The target was bacterial translation initiation factor IF-1: MSKEDSIEVTGTVVEKFPSGLFSVQLDQERTVLAHLAGKLRRNRIRVLAGDRVTIEMSPYDLTKGRITYRHK

The starting binder was this nanobody, numbered sequentially along its chain: DVQLVESGGGLVQPGGSLRLSCAASGFTISSYHMGWFRQAPGKEREFIGSIYGSDGRPFYAVSEKGRFTISRDNSKNTLYLQMNSLRPEDTAVYYCAALVIIDDELTGYWGQGTLVTVSS

Here is the predicted structure of the unmutated complex.
């Protein structure tokens, strides 16, 4: 997925699964699955339920995304 | 070879029930985060819910809570979606998927889908 084809949305993490996936409720009240982007994982950024996050999604599949930023 | 085959779709009256099956081959479903999705005509694909891990606890995304139940039978390597109190708005092609992260992208191995039509 290239950045030119992606969209960014914000949401709140609902649950972190043992699989490494997250469920995230978007500000539009839709729930999606997401994974932690490699850059956050390499920087040891910890994402937990309740955190506000930015998710990068493909416009071709709005059910899945990549968490790219954790808001303070 | 990895395959997912959905079945159990069909025509049902409003208020009815259907149980969808997703038979998996080439991998063990209990080792993957498995999901149910649907796509209604003219709409984006929608996440319904998922199941992962040895305890088999499902997670549900859709607001119809209490109408749909996700389960699996590890001995048959099969995922299920029990749908009750069906409404015309539930008309869609239903897909199961095994969710994986490949090259920093969350992707899925998808079945071909099974059509559910809810109509009088």

All structures and outcomes described here were predicted by a model, and however plausible, none was verified by experiment.

We begin with the binder mutations L99->I/L106->Y, both in CDR3. This candidate was predicted to bind far worse than the starting design. The two leucines had converged on the target's L21, and L106 had also rested against its L33, A34, H35 and K64. The candidate had no reliable placement on the target. Changing the shape of this largely hydrophobic cluster probably spoiled its fit, but neither mutation could be blamed individually.

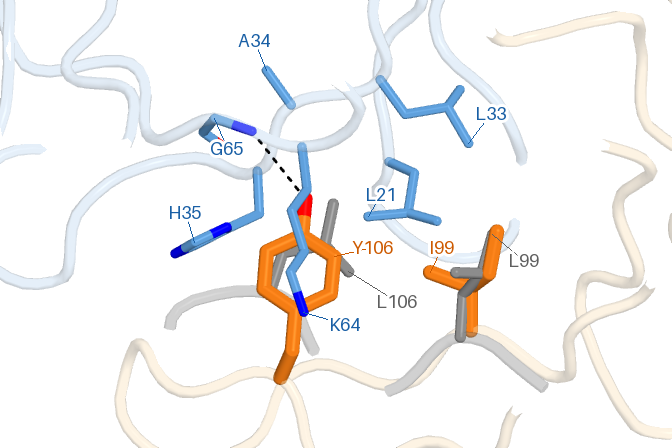
L99->I/L106->Y is shown with old side chains in gray, new ones in orange, and target residues including L21, L33 and H35 in blue. Dashes in these pictures mark polar contacts in a single prediction; a bond that most other predictions lack is treated as absent in the text.

With L106->D alone, predicted affinity fell steeply, and no convincing complex emerged. Aspartate put a short, charged side chain where leucine had met the target's L21 and L33, and removing water from a carboxylate in such surroundings was likely costly.

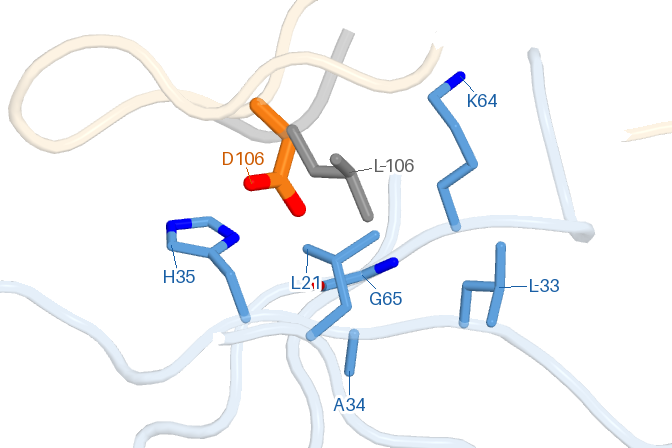
L106->D is overlaid on the earlier design's pose, beside target L21, L33, H35 and K64.

The next candidate, H33->F/F59->Y, ranked far lower than the starting design. In CDR1, H33 had touched target F17, S19 and L21 and hydrogen-bonded to S19, while F59 in CDR2 had covered target V14, F17, S23 and T31. A phenylalanine side chain could not supply that hydrogen bond, and tyrosine brought an extra hydroxyl to accommodate. With the new binding mode uncertain, either could have been responsible.

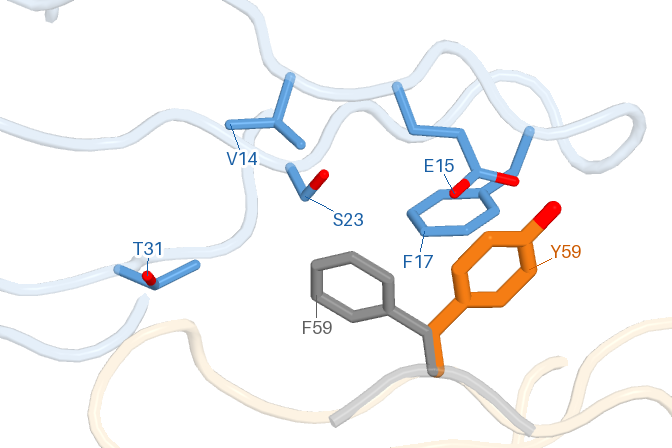
F59->Y is superimposed on the earlier design's pose, near target V14, F17, S23 and T31.

H33->I/R57->K underperformed in silico by a wide margin. It replaced both the ring that bonded to target S19 and the CDR2 arginine that formed a salt bridge with target E15. No trustworthy structure was obtained to tell the two effects apart.

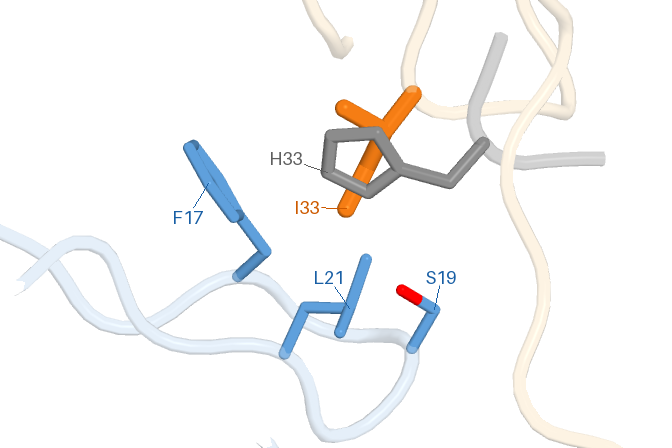
H33->I appears with target F17, S19 and L21.

On its own, F59->R was predicted to be harmful, and it left the nanobody's position unresolved. A flexible, charged arginine was presumably a poor substitute for a flat, nonpolar ring against the target's V14 and F17.

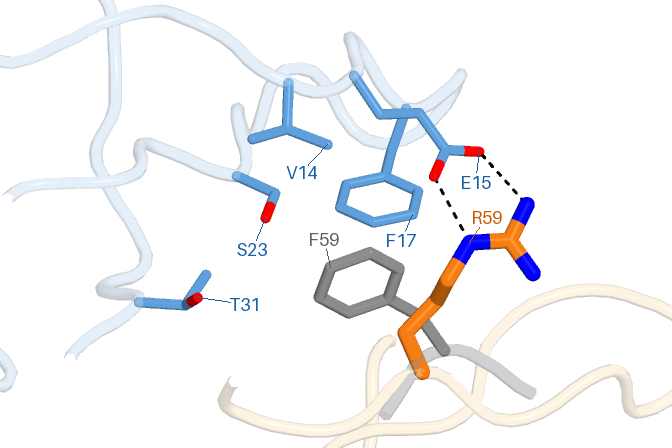
F59->R is drawn among target V14, E15, F17, S23 and T31.

Back in CDR3, L106->H ranked far lower, with no dependable binding geometry. Histidine need not be charged, so the inference was that even a polar ring suited the surface around target L21 and L33 less well than leucine did.

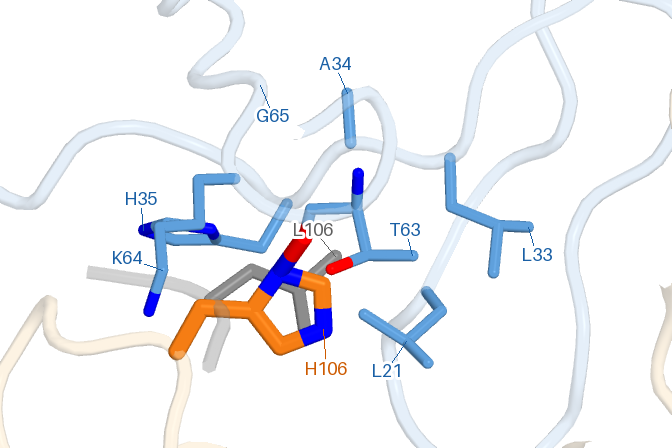
L106->H is seen beside target L21, L33, H35 and K64.

The CDR2 mutation Y52->F gave a candidate that was predicted to bind better. Both rings lay against target P18 and S19, so the contacts did not explain the gain. The hydroxyl had made no hydrogen bond to the target, and perhaps a less polar ring was easier to bury against proline. This candidate became the working design.

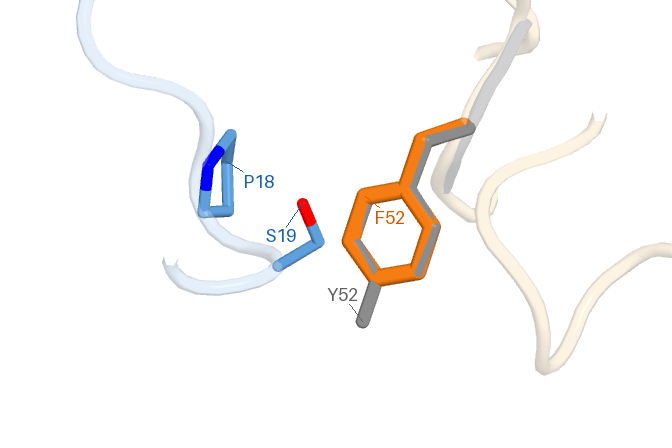
Y52->F is pictured with target P18 and S19.

Adding M34->L in CDR1 raised predicted affinity further, and it too was kept. Neither side chain made lasting contact with the target. This position usually points into a nanobody's core, so an indirect effect on the loop carrying H33 was possible, though unproven.

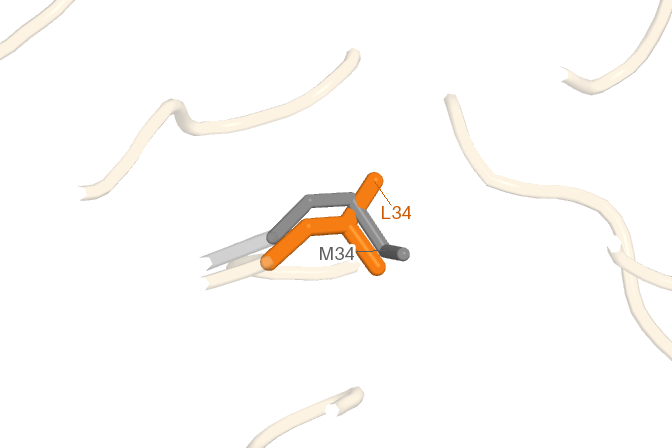
M34->L is shown with no target residue near enough to draw.

Next came L99->F/G108->Q in CDR3, which outperformed the working design in silico. Where leucine had reached only target L21, phenylalanine also reached L33 and K64. Where glycine had merely grazed target K64, glutamine hydrogen-bonded to it.

The surroundings shifted as well. The binder's I101 picked up target G20, and its D104 settled against target G38 and R41 while giving up hydrogen bonds to H35. The binder's E44 let go of target L62. Broader packing and the new hydrogen bond may both have helped, but this candidate could not divide the credit. Both mutations were carried forward.

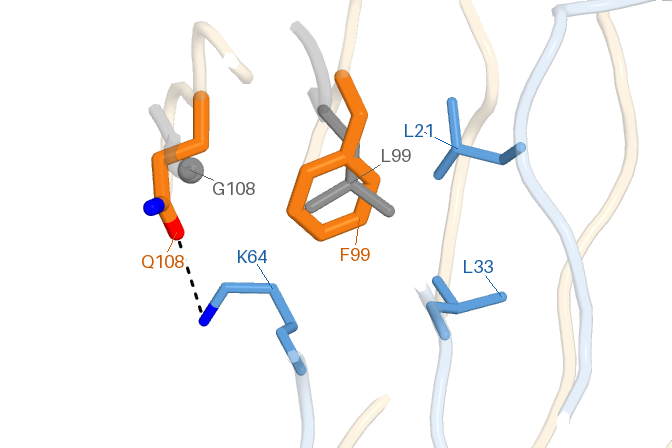
L99->F/G108->Q is displayed with target L21, L33 and K64.

On that background, L106->Y lowered predicted affinity. Leucine had by now been touching target L21, H35 and K64, and tyrosine lost K64. The binder's I101 also came away from target L21 and H35, while its D104 traded contact with target G38 for a backbone hydrogen bond to R41. The larger ring seemed to disturb the packing of the loop around it.

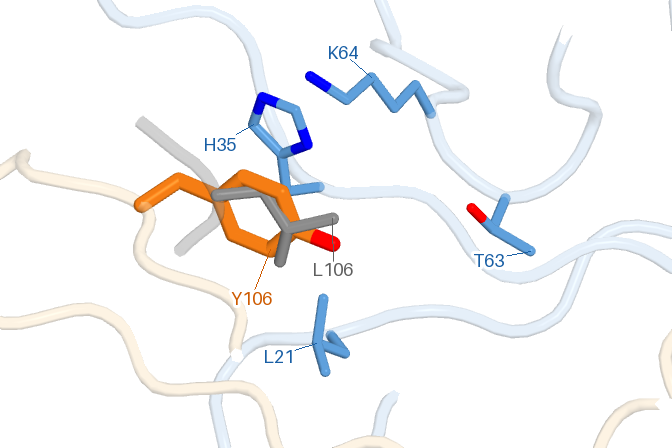
L106->Y appears alongside target L21, H35, T63 and K64.

S31->N in CDR1 was predicted to be harmless, with no real benefit. Neither residue engaged the target consistently, which fitted the lack of change, and the working design kept serine.

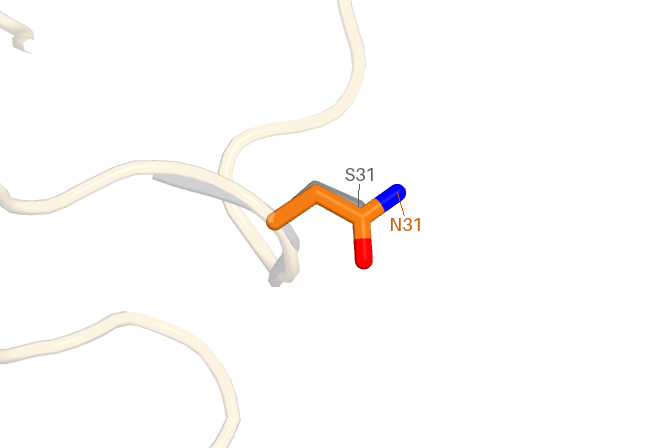
S31->N is drawn without target residues, since none lay close enough.

A candidate with H33->W/E105->N was predicted to bind much worse and could not be placed with any certainty. The binder's E105 had only brushed target H35, whereas H33 had been nestled against target F17, S19 and L21. That made the bulky tryptophan the likelier cause, although it was not tested alone.

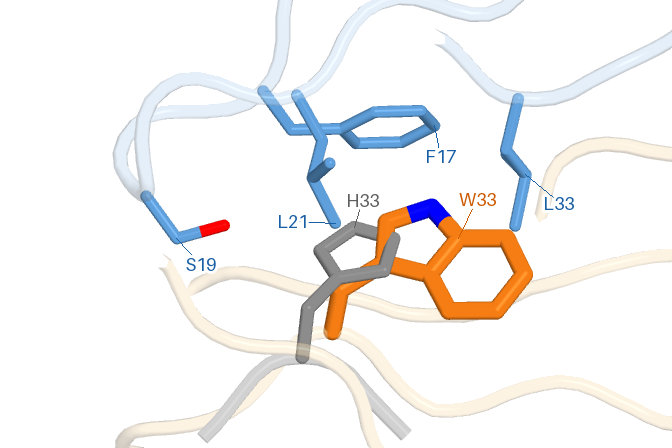
H33->W is viewed with target F17, S19, L21 and L33.

With F99->I, predicted affinity fell sharply. Isoleucine retained target L21 but no longer reached L33 or K64. The binder's D104 lost its packing on target G38 and R41 and its salt bridge to R41, returning to hydrogen bonds with H35 and the G38 backbone. Because Q108 was still present, this showed that the side chain at 99 mattered in its own right, probably because a ring spanned a patch that a shorter, beta-branched residue could not.

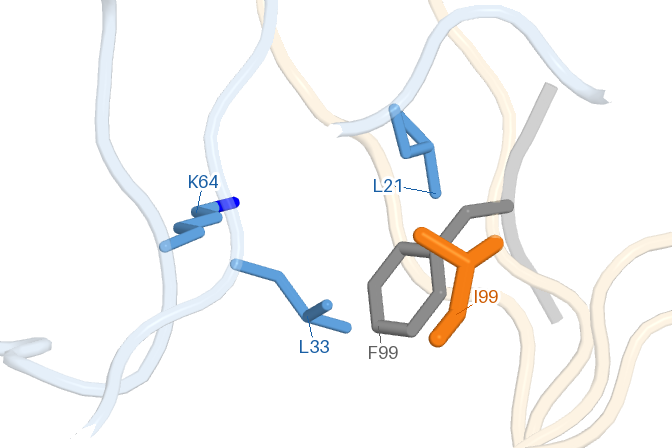
F99->I is set against target L21, L33 and K64.

L106->I underperformed the working design in silico. Of leucine's partners on the target, isoleucine held on to H35 but lost L21 and K64. The two side chains were equal in size and similarly greasy, so the position of the branch appeared to be what counted.

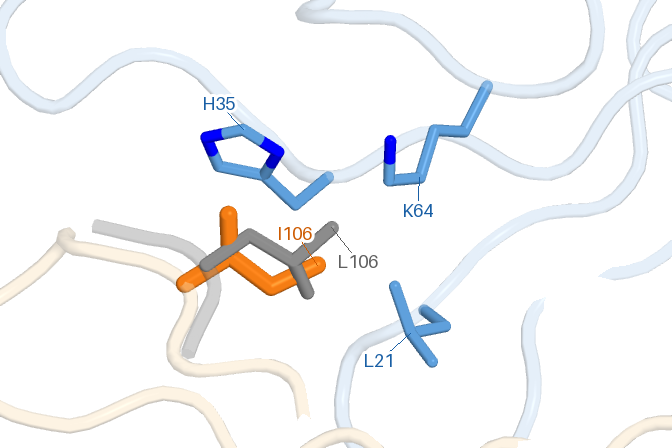
L106->I is shown next to target L21, H35 and K64.

Elsewhere in CDR3, I101->T was predicted to be very harmful. Isoleucine had pressed against target G20, L21 and H35, while threonine only skimmed L21 and H35. The smaller, more polar side chain likely left too much of this surface uncovered.

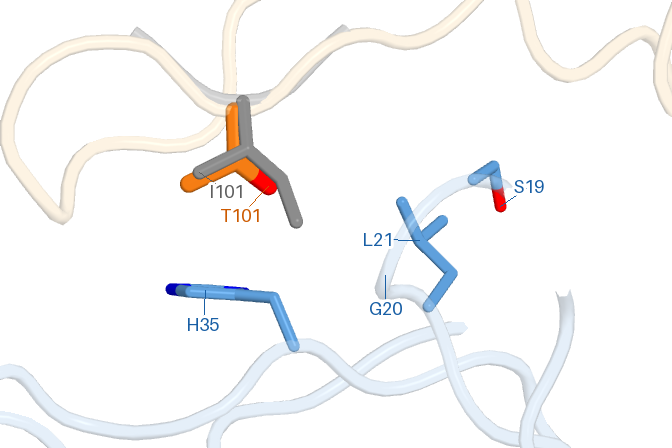
I101->T is pictured near target S19, G20, L21 and H35.

R57->K, tested alone, ranked about level with the working design and was not adopted. Lysine lost the salt bridge to target E15 and found no stable partner, while the binder's E44 regained contact with target L62. The salt bridge therefore seemed dispensable. In hindsight, this pointed to H33->I as the harmful half of H33->I/R57->K, though the background had since changed.

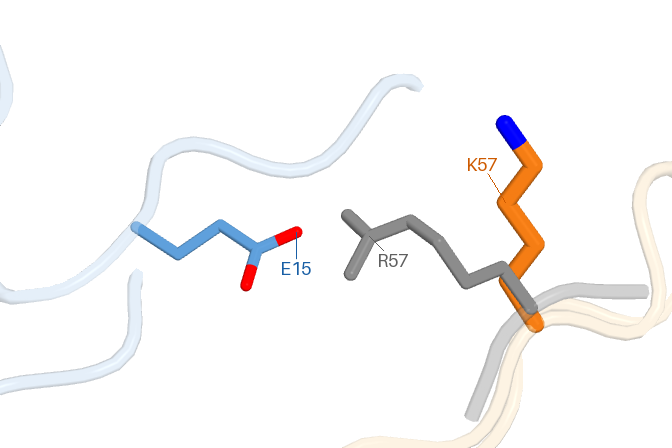
R57->K appears with target E15.

The best design overall carried M34->L/Y52->F/L99->F/G108->Q. It ranked far higher than the start, and its interface was modelled with confidence. Its sequence was: DVQLVESGGGLVQPGGSLRLSCAASGFTISSYHLGWFRQAPGKEREFIGSIFGSDGRPFYAVSEKGRFTISRDNSKNTLYLQMNSLRPEDTAVYYCAAFVIIDDELTQYWGQGTLVTVSS

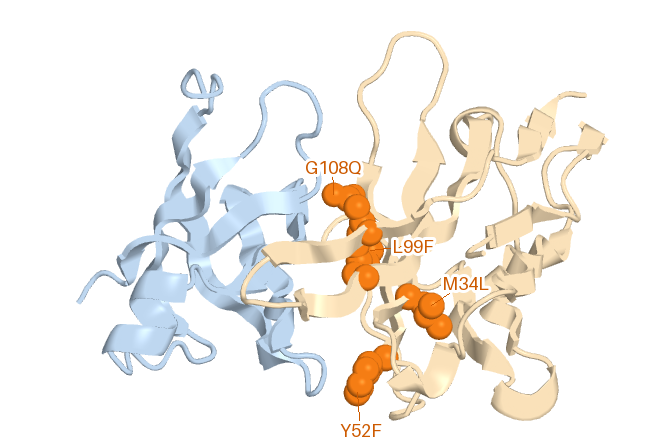
The whole final complex is shown with the target in pale blue, the binder in pale orange, and side chains that differ from the start as orange spheres.

So what did IF-1 want from a binder? Above all, the predictions favored closely fitted hydrophobic side chains from CDR3 around the target's L21, L33 and H35: phenylalanine at 99, isoleucine at 101 and leucine at 106. Polar contacts bordered that cluster, with binder Q108 bonding to target K64 and binder D104 pairing with target R41, though neither was tested in isolation. In CDR2, they favored plain phenyl rings, at 52 against target P18 and S19 and at 59 against target V14 and F17. Away from the interface, leucine was preferred at binder position 34.

Histidine at binder position 33, with its hydrogen bond to target S19, looked worth keeping, although every replacement came with a second mutation. Positions 31 and 57 tolerated the conservative changes tried. The changes to avoid, according to the predictions, were isoleucine at 99, a small polar residue at 101, arginine at 59, and added charge, bulky rings or even altered branching at 106.